An asparagine sits on an exposed loop of our target, the BRCT domain of DNA ligase from Treponema denticola, with an amide that can both give and accept hydrogen bonds. Around it lie charged side chains and a few greasy ones. Our binder is an antibody Fv, numbered sequentially along each chain. Every structure and binding call here is computed, and none is measured.

The target: EEGAVLKGLSFCFTGELNTMKRAQAEALVKEKGGTVKSSVVKGLSYLVTNTPDSGSSKNKKAQELGTAIITEEAFLNLIGKV

The starting design: VH: QVQLVQSGAEVKKPGSSVKVSCKASGGSLRKYLISWVRQAPGQGLEWMGWIYLILGITNYAQKFQGRVIITADESSNTAYMELNSLKSEDTAVYYCAKTSLQRKRGIGVLTIGAMDIWGQGTMVTVSS VL: DIVLTQTPLSLPVSLGDQASISCRSSQSLLNSQGDNRLHWYLQKPGQSPKLLIYKASNRASGVPDRFSGSGSGTDFTLKISRVEAEDLGVYFCSQNLKVDDITFGAGTKLELK

The two are predicted to dock like this:
């Protein structure tokens, strides 16, 4: 149950992360029961970026589809328990 | 104040392994990144890798990938560095060092800080 | 790996002198948030390194104001306005731009003439 904290949630990452490699974040999503998408598609739960104001295609697509955009810190809060 | 106390000096034969411990006091290891850095006699500093215990993530310098294993035990508040297949050029002082996460004001961006607290060092001598 | 080149490697001084140490990076250390990911450490004889300056120009807690850091991108400088005996030792610059590529300069030995 603790290992499924992200069950039902899907994530796409764009840009560099500050505390881990992107591949590590993607592995962590899968370990916690979530899924990873390589692009922003309809139904995606979160786009994770530290540059939410950038003109990247993923940011624009997320705005277009109404996908929630969160920072790396917010992503860590979803999975980190203190 | 956080303090890091390392295990004692070791003398090892080539081909063997060493495991150095780094016990934290005055704060939980869980919240920090612990790096391992070594210094051969008369030489500079060489980063080996770090562990971020709360997320279970490690990163290693490419030079040590496949030879170094960094672990931690939350219950004893201790980090460990194991270096395998030792060679004479692995003779060095091995340091653990604590890094805090830093937040850039007003943006909510979390980054890895500098190494602000260092252990006393552990001399590992590899000789035949 | 990002290479850091320190100059000079040895810096003989008299007490009271101003000292200046350079660190040049093989690539820009400015991250997307505008921070220069360059830090300075002092290792006194027989001791562990201690953090002196972080993010190019910020003094760590307890570091005297005679130490200052400056620079951006690829070129960084550490200055000591009046060298005291406790400042002698080896100064290292270090960068942590990427999570898996942390490197140090070769060090600058600050020593008495």
């Amino acid at each position: 149950e603790e290992g499924a904290v992200l069950k039902g949630l899907s994530f796409c990452f764009t840009g560099e992360l500050n505390t881990m490699k992107r591949a590590q974040a993607e592995a962590l999503v899968k370990e916690k029961g979530g899924t990873v998408k390589s692009s922003v598609v309809k139904g995606l739960s979160y786009l994770v970026t530290n540059t939410p104001d950038s003109g990247s295609s993923k940011n624009k697509k997320a705005q277009e589809l109404g996908t929630a955009i969160i920072t790396e810190e917010a992503f860590l809060n979803l999975i980190g328990k203190v | 104040q956080v303090q890091l106390v390392q295990s004692g000096a070791e003398v090892k034969k080539p081909g063997s392994s060493v495991k150095v411990s780094c016990k934290a006091s005055g704060g939980s290891l869980r919240k920090y990144l612990i790096s391992w850095v070594r210094q051969a006699p008369g030489q500079g500093l060489e980063w080996m890798g770090w562990i971020y215990l709360i997320l279970g993530i490690t990163n290693y310098a490419q030079k040590f990938q496949g030879r170094v294993i960094i672990t931690a035990d939350e219950s004893s508040n201790t980090a460990y560095m194991e270096l395998n297949s030792l060679k004479s050029e692995d003779t060095a002082v091995y340091y653990c060092a604590k890094t805090s996460l830093q937040r850039k004001r007003g943006i909510g961006v979390l980054t890895i800080g500098a190494m602000d607290i260092w252990g006393q060092g552990t001399m590992v001598t590899v000789s035949s | 790996d990002i290479v850091l080149t320190q100059t000079p490697l040895s810096l003989p001084v008299s007490l009271g002198d101003q000292a200046s140490i350079s660190c040049r990076s093989s690539q820009s250390l400015l991250n997307s948030q505008g921070d220069n990911r360059l830090h300075w450490y002092l290792q006194k004889p027989g001791q562990s390194p201690k953090l002196l300056i972080y993010k190019a120009s910020n003094r760590a807690s307890g570091v005297p104001d005679r130490f200052s850091g400056s620079g951006s991108g690829t070129d960084f400088t550490l200055k000591i306005s009046r060298v005291e005996a406790e400042d002698l030792g080896v100064y290292f610059c270090s960068q942590n731009l990427k999570v898996d590529d942390i490197t140090f300069g070769a060090g600058t030995k600050l020593e008495l003439k």

Each variant is built on the running best and compared with it, beginning with this design.

Is heavy-chain W50D + T111V tolerated without loss of affinity? Trp50, in CDR-H2, grazes the target's Thr19, and Thr111, in CDR-H3, rests against its Asn18.

Prediction: No, affinity is lost, and the complex cannot be placed reliably. Replacing a large ring with a charge may unsettle the loops, while valine removes a polar group beside an amide. Either could be responsible.

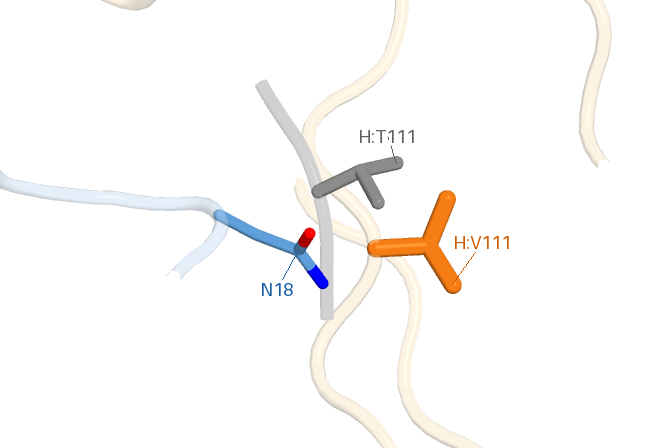
Heavy-chain T111V beside target Asn18, with the old side chain gray, the new one orange and the target blue. The close-ups each come from a single predicted structure, whose polar contacts are dashed; the discussion ignores those that don't recur across predictions.

Should heavy-chain V109F + L110H be considered a gain-of-binding variant? Both lie in CDR-H3. Val109 brushes the target's Asn18 and Glu73, while Leu110 lies against Glu73 and hydrogen-bonds to Asn18 through its backbone.

Prediction: No, it loses binding. No dependable pose emerges, perhaps because two adjacent rings crowd this stretch of loop.

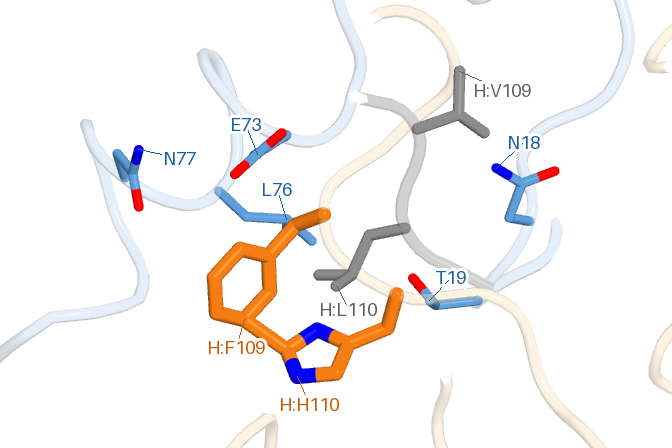
Heavy-chain V109F + L110H with target Asn18, Thr19, Glu73 and Leu76.

We need a binder at least as good as the running best. Does heavy-chain N59R + light-chain S32H clear that bar? Asn59, in CDR-H2, hydrogen-bonds to the target's Gln24, and Ser32, in CDR-L1, just reaches its Thr51.

Prediction: No, it falls short, with its placement uncertain. Both swaps enlarge a small polar residue, and arginine may overshoot Gln24 or be repelled by the target's nearby Lys21.

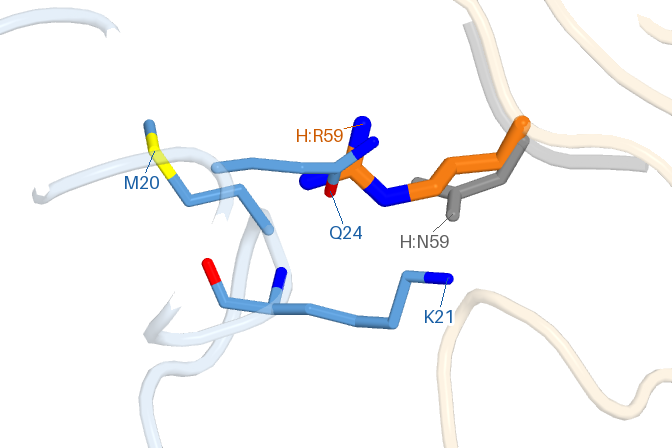
Heavy-chain N59R, overlaid on the earlier pose, with target Met20, Lys21 and Gln24.

Would heavy-chain T111I + light-chain D100Q hurt the binder's grip? Thr111 sits against the target's Asn18, and Asp100, in CDR-L3, forms a salt bridge with its Lys21.

Prediction: Yes, it would weaken binding, and the pose is unresolved. Glutamine cannot supply the charge for that bridge, and a nonpolar residue again faces Asn18. Both are plausible costs.

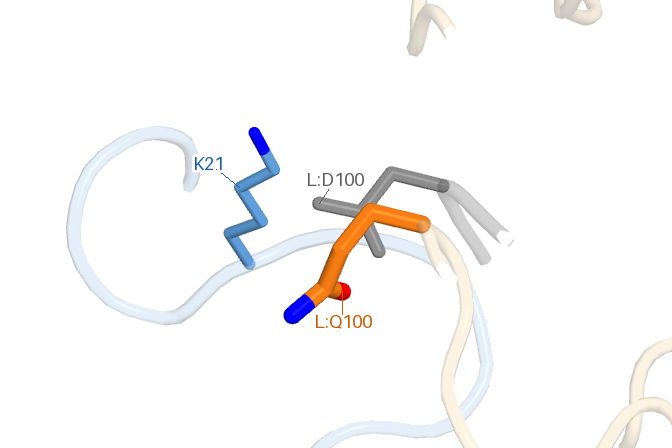
Light-chain D100Q beside target Lys21.

Judge heavy-chain I54R + light-chain L97R: does binding drop? Ile54, in CDR-H2, skims the target's Lys81, and Leu97, in CDR-L3, has no lasting contact.

Prediction: No, it climbs. Light-chain Arg97 forms a salt bridge with the target's Glu16, while heavy-chain Arg54 only grazes Lys81 and Val82. The new charge pair is the likelier explanation, though the swaps arrive together. Both enter the running best.

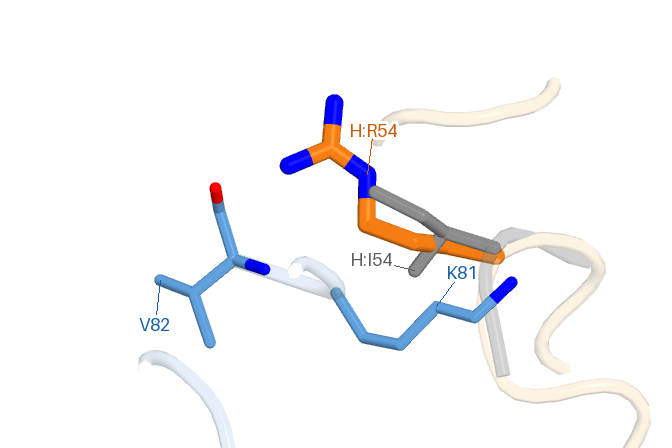
Heavy-chain I54R with target Lys81 and Val82.

Is heavy-chain Y52L + light-chain R97L predicted to bind more strongly? Tyr52, in CDR-H2, makes no steady contact, and Arg97 pairs with the target's Glu16.

Prediction: No, it appears to bind more weakly, with no clear docking. Leucine cannot keep the salt bridge, which fits a useful role for arginine, although the tyrosine may also support its own loop.

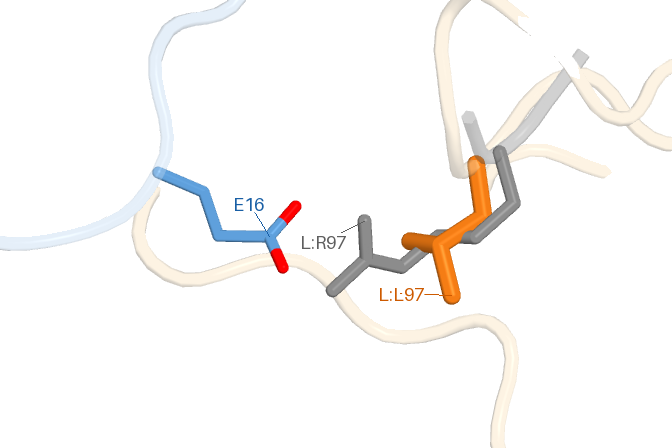
Light-chain R97L beside target Glu16.

Is heavy-chain T58Y + G108L tolerated without loss of affinity? Thr58, in CDR-H2, hydrogen-bonds through its backbone to the target's Gln24. Gly108, in CDR-H3, lightly touches its Thr71 and Glu73.

Prediction: No, much affinity is lost, along with any trustworthy pose. Glycine may let the loop approach more closely than leucine can, and tyrosine could disturb the backbone facing Gln24.

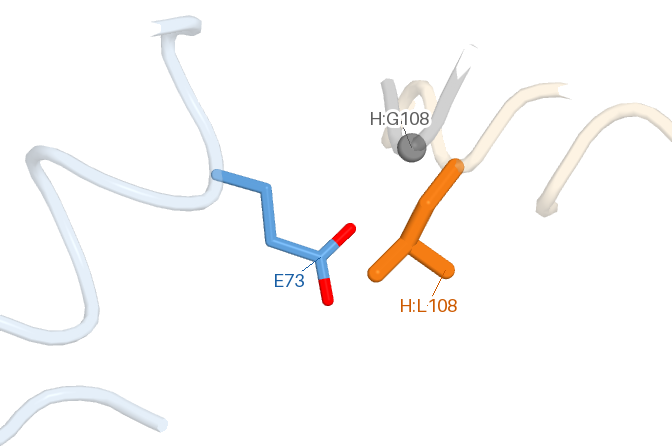
Heavy-chain G108L beside target Glu73.

Should heavy-chain L101H + light-chain V99W be considered a gain-of-binding variant? Leu101, in CDR-H3, brushes the target's Thr19, and Val99, in CDR-L3, nestles against Thr19 and Met20.

Prediction: No, it loses binding heavily, and the partners find no settled arrangement. Tryptophan may be too large for valine's spot, with histidine adding polarity to the same patch.

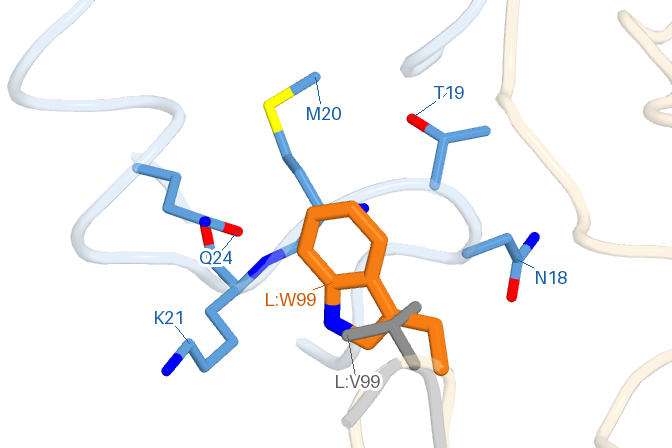
Light-chain V99W, overlaid on the earlier pose, with target Thr19, Met20 and their neighbors.

Does heavy-chain R103Y + light-chain V99A at least match the running best? Arg103, in CDR-H3, lies against the target's Glu73 and forms a salt bridge with it. Val99 covers its Thr19 and Met20.

Prediction: No, it falls far short, and its pose is doubtful. Tyrosine gives up the charge, and alanine probably leaves a gap, so two separate contacts may suffer at once.

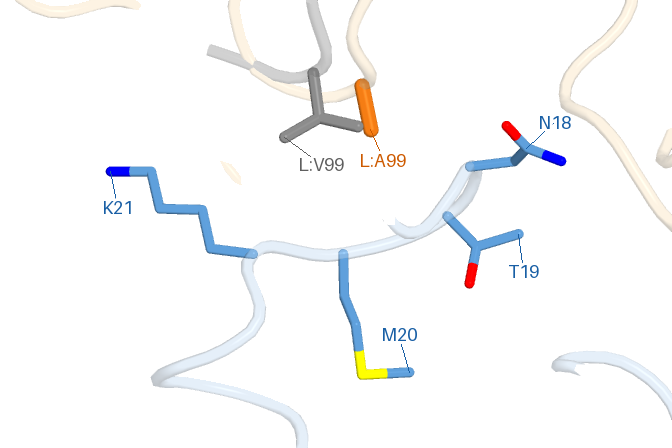
Light-chain V99A with target Asn18, Thr19, Met20 and Lys21.

Would heavy-chain R54M + L110S hurt the grip? Arg54 skims the target's Lys81 and Val82. Leu110 has its backbone bond to Asn18 and its side chain against Glu73.

Prediction: No, binding should hold about steady. Heavy-chain Met54 grazes Val82, and Ser110 makes only faint contact with the target's Asn18, Thr19 and Glu73. Neither old side chain seems essential, though the contacts do not explain why the looser fit costs nothing. The running best stays unchanged.

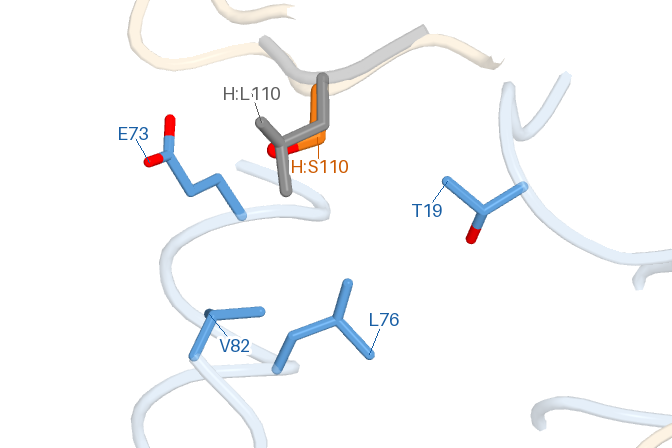
Heavy-chain L110S with target Thr19, Glu73, Leu76 and Val82.

Judge heavy-chain L55R: does binding drop? Leu55, in CDR-H2, leans on Ile79 in a target helix.

Prediction: Yes, it drops, and no convincing complex forms. This swap stands alone, so the loss belongs to it. A charged group is probably a poor partner for that hydrophobic surface, especially with the target's Lys81 nearby.

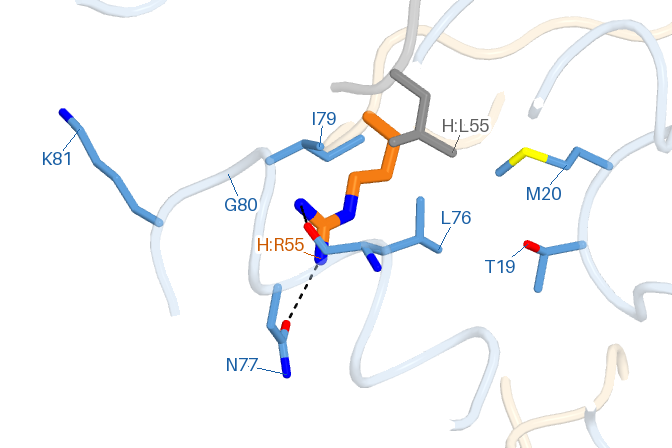
Heavy-chain L55R with target Leu76, Ile79, Lys81 and surrounding residues.

Is heavy-chain I57W + R103H predicted to bind more strongly? Ile57, in CDR-H2, fits against the target's Met20 and Gln24, and Arg103 pairs with its Glu73.

Prediction: No, it appears to bind far more weakly, without a reliable pose. Histidine is shorter than arginine and mostly uncharged, and tryptophan may overfill the space beside Met20.

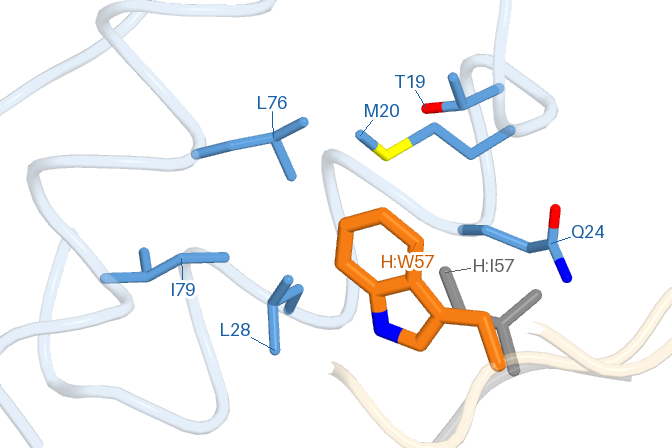
Heavy-chain I57W with target Met20, Gln24, Leu28 and nearby residues.

Is heavy-chain I57F + L110M tolerated without loss of affinity? Ile57 contacts the target's Met20 and Gln24, and Leu110 its Asn18 and Glu73.

Prediction: No, affinity falls sharply, and the docking is uncertain. Both new residues remain hydrophobic, so shape is the likely trouble. A second aromatic at heavy-chain 57 makes that position suspect, but accepting serine at 110 does not guarantee room for methionine.

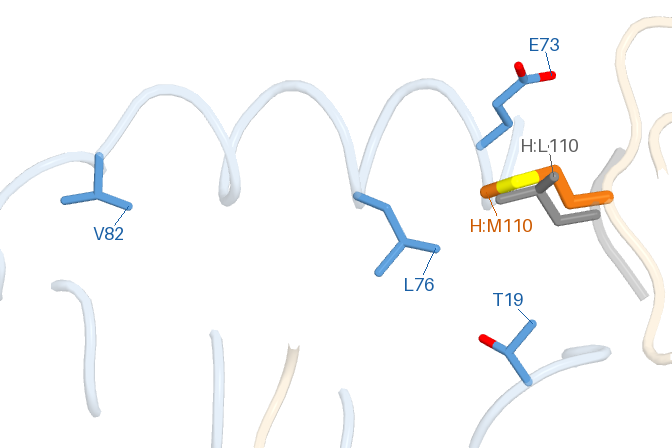
Heavy-chain L110M with target Thr19, Glu73, Leu76 and Val82.

Should heavy-chain K104G be considered a gain-of-binding variant? Lys104, in CDR-H3, has no persistent contact with the target.

Prediction: Yes, it gains binding by a wide margin. The glycine makes no steady contact either, but others appear. Heavy-chain Ile57 reaches the target's Leu28, heavy-chain Gly108 bonds backbone to backbone with Glu73, and the backbone of light-chain Ser32 bonds to Glu16. Glycine may allow a loop shape that seats the whole binder better. This becomes the running best.

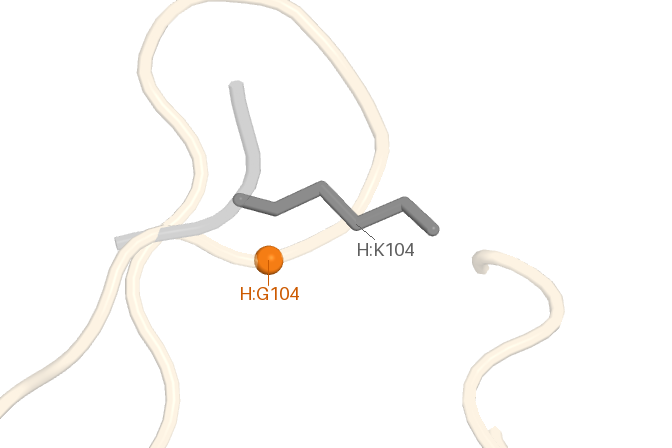
Heavy-chain K104G, with no target residue close enough to be drawn.

Does heavy-chain T111N + light-chain Q33N clear the bar set by the running best? Thr111 rests on the target's Asn18. Gln33, in CDR-L1, hydrogen-bonds to Asn18 and lies against the target's Asn50.

Prediction: Yes, and surpasses it. Heavy-chain Asn111 now hydrogen-bonds to Asn18. Light-chain Asn33 keeps its own bond there and adds one to the backbone of Asn50, although heavy-chain Val109 loses its packing on that residue. Well-matched amides plausibly explain the gain, consistent with the losses in variants carrying valine or isoleucine at heavy-chain 111. Neither swap earns sole credit, and both are kept.

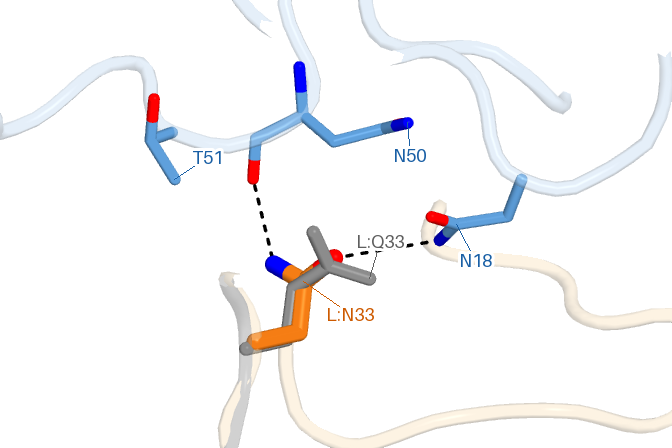
Light-chain Q33N with target Asn18, Asn50 and Thr51.

Would light-chain S32K + V99L hurt the grip? Ser32 now hydrogen-bonds to the target's Glu16 through both backbone and side chain, and Val99 still covers its Thr19 and Met20.

Prediction: Yes, it would weaken binding greatly, leaving no credible pose. Lysine complements glutamate in charge but may be too long to replace serine's close fit. Leucine, with its different length and branching, may also sit badly where valine did.

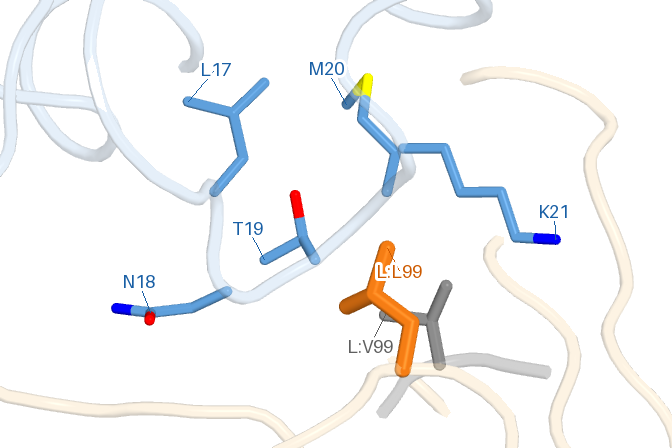
Light-chain V99L with target Thr19, Met20 and the adjoining loop residues.

The best design overall carries heavy-chain I54R + K104G + T111N and light-chain Q33N + L97R. It is predicted to bind far better than the starting design, with a confidently modelled interface.

Its sequence: VH: QVQLVQSGAEVKKPGSSVKVSCKASGGSLRKYLISWVRQAPGQGLEWMGWIYLRLGITNYAQKFQGRVIITADESSNTAYMELNSLKSEDTAVYYCAKTSLQRGRGIGVLNIGAMDIWGQGTMVTVSS VL: DIVLTQTPLSLPVSLGDQASISCRSSQSLLNSNGDNRLHWYLQKPGQSPKLLIYKASNRASGVPDRFSGSGSGTDFTLKISRVEAEDLGVYFCSQNRKVDDITFGAGTKLELK

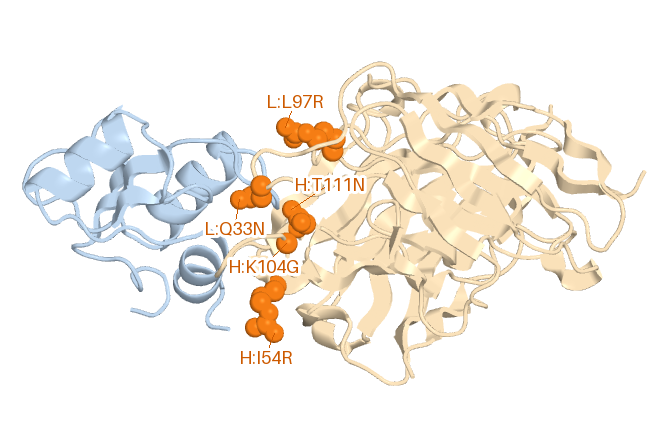
The final complex, with the target pale blue, the binder pale orange and the side chains that differ from the start as orange spheres.

So what does this target want? The predictions favor short polar partners around its Asn18, supplied by asparagines at heavy-chain 111 and light-chain 33, with help from the backbone of heavy-chain 110. They favor opposite charges at three points: light-chain Arg97 for Glu16, light-chain Asp100 for Lys21 and heavy-chain Arg103 for Glu73. Small polar residues complete the network, with light-chain Ser32 bonding to the target's Glu16 and heavy-chain Thr58 and Asn59 to its Gln24.

For packing, they favor aliphatic side chains of the right size: heavy-chain Leu55 on the target's Ile79, heavy-chain Ile57 on Met20 and Leu28, light-chain Val99 on Thr19 and Met20, and heavy-chain Leu101 and Ile112 on Thr19. In CDR-H3 they favor glycine at 108, where the backbone meets the target, and at 104, which appears to act indirectly. Heavy-chain 54 looks permissive.

The predictions argue against a positive charge at heavy-chain 55, aromatics at heavy-chain 57, resizing light-chain Val99, enlarging light-chain Ser32 and giving up the salt bridges. Of these warnings, only the first rests on a lone swap, and the others are inferred from pairs.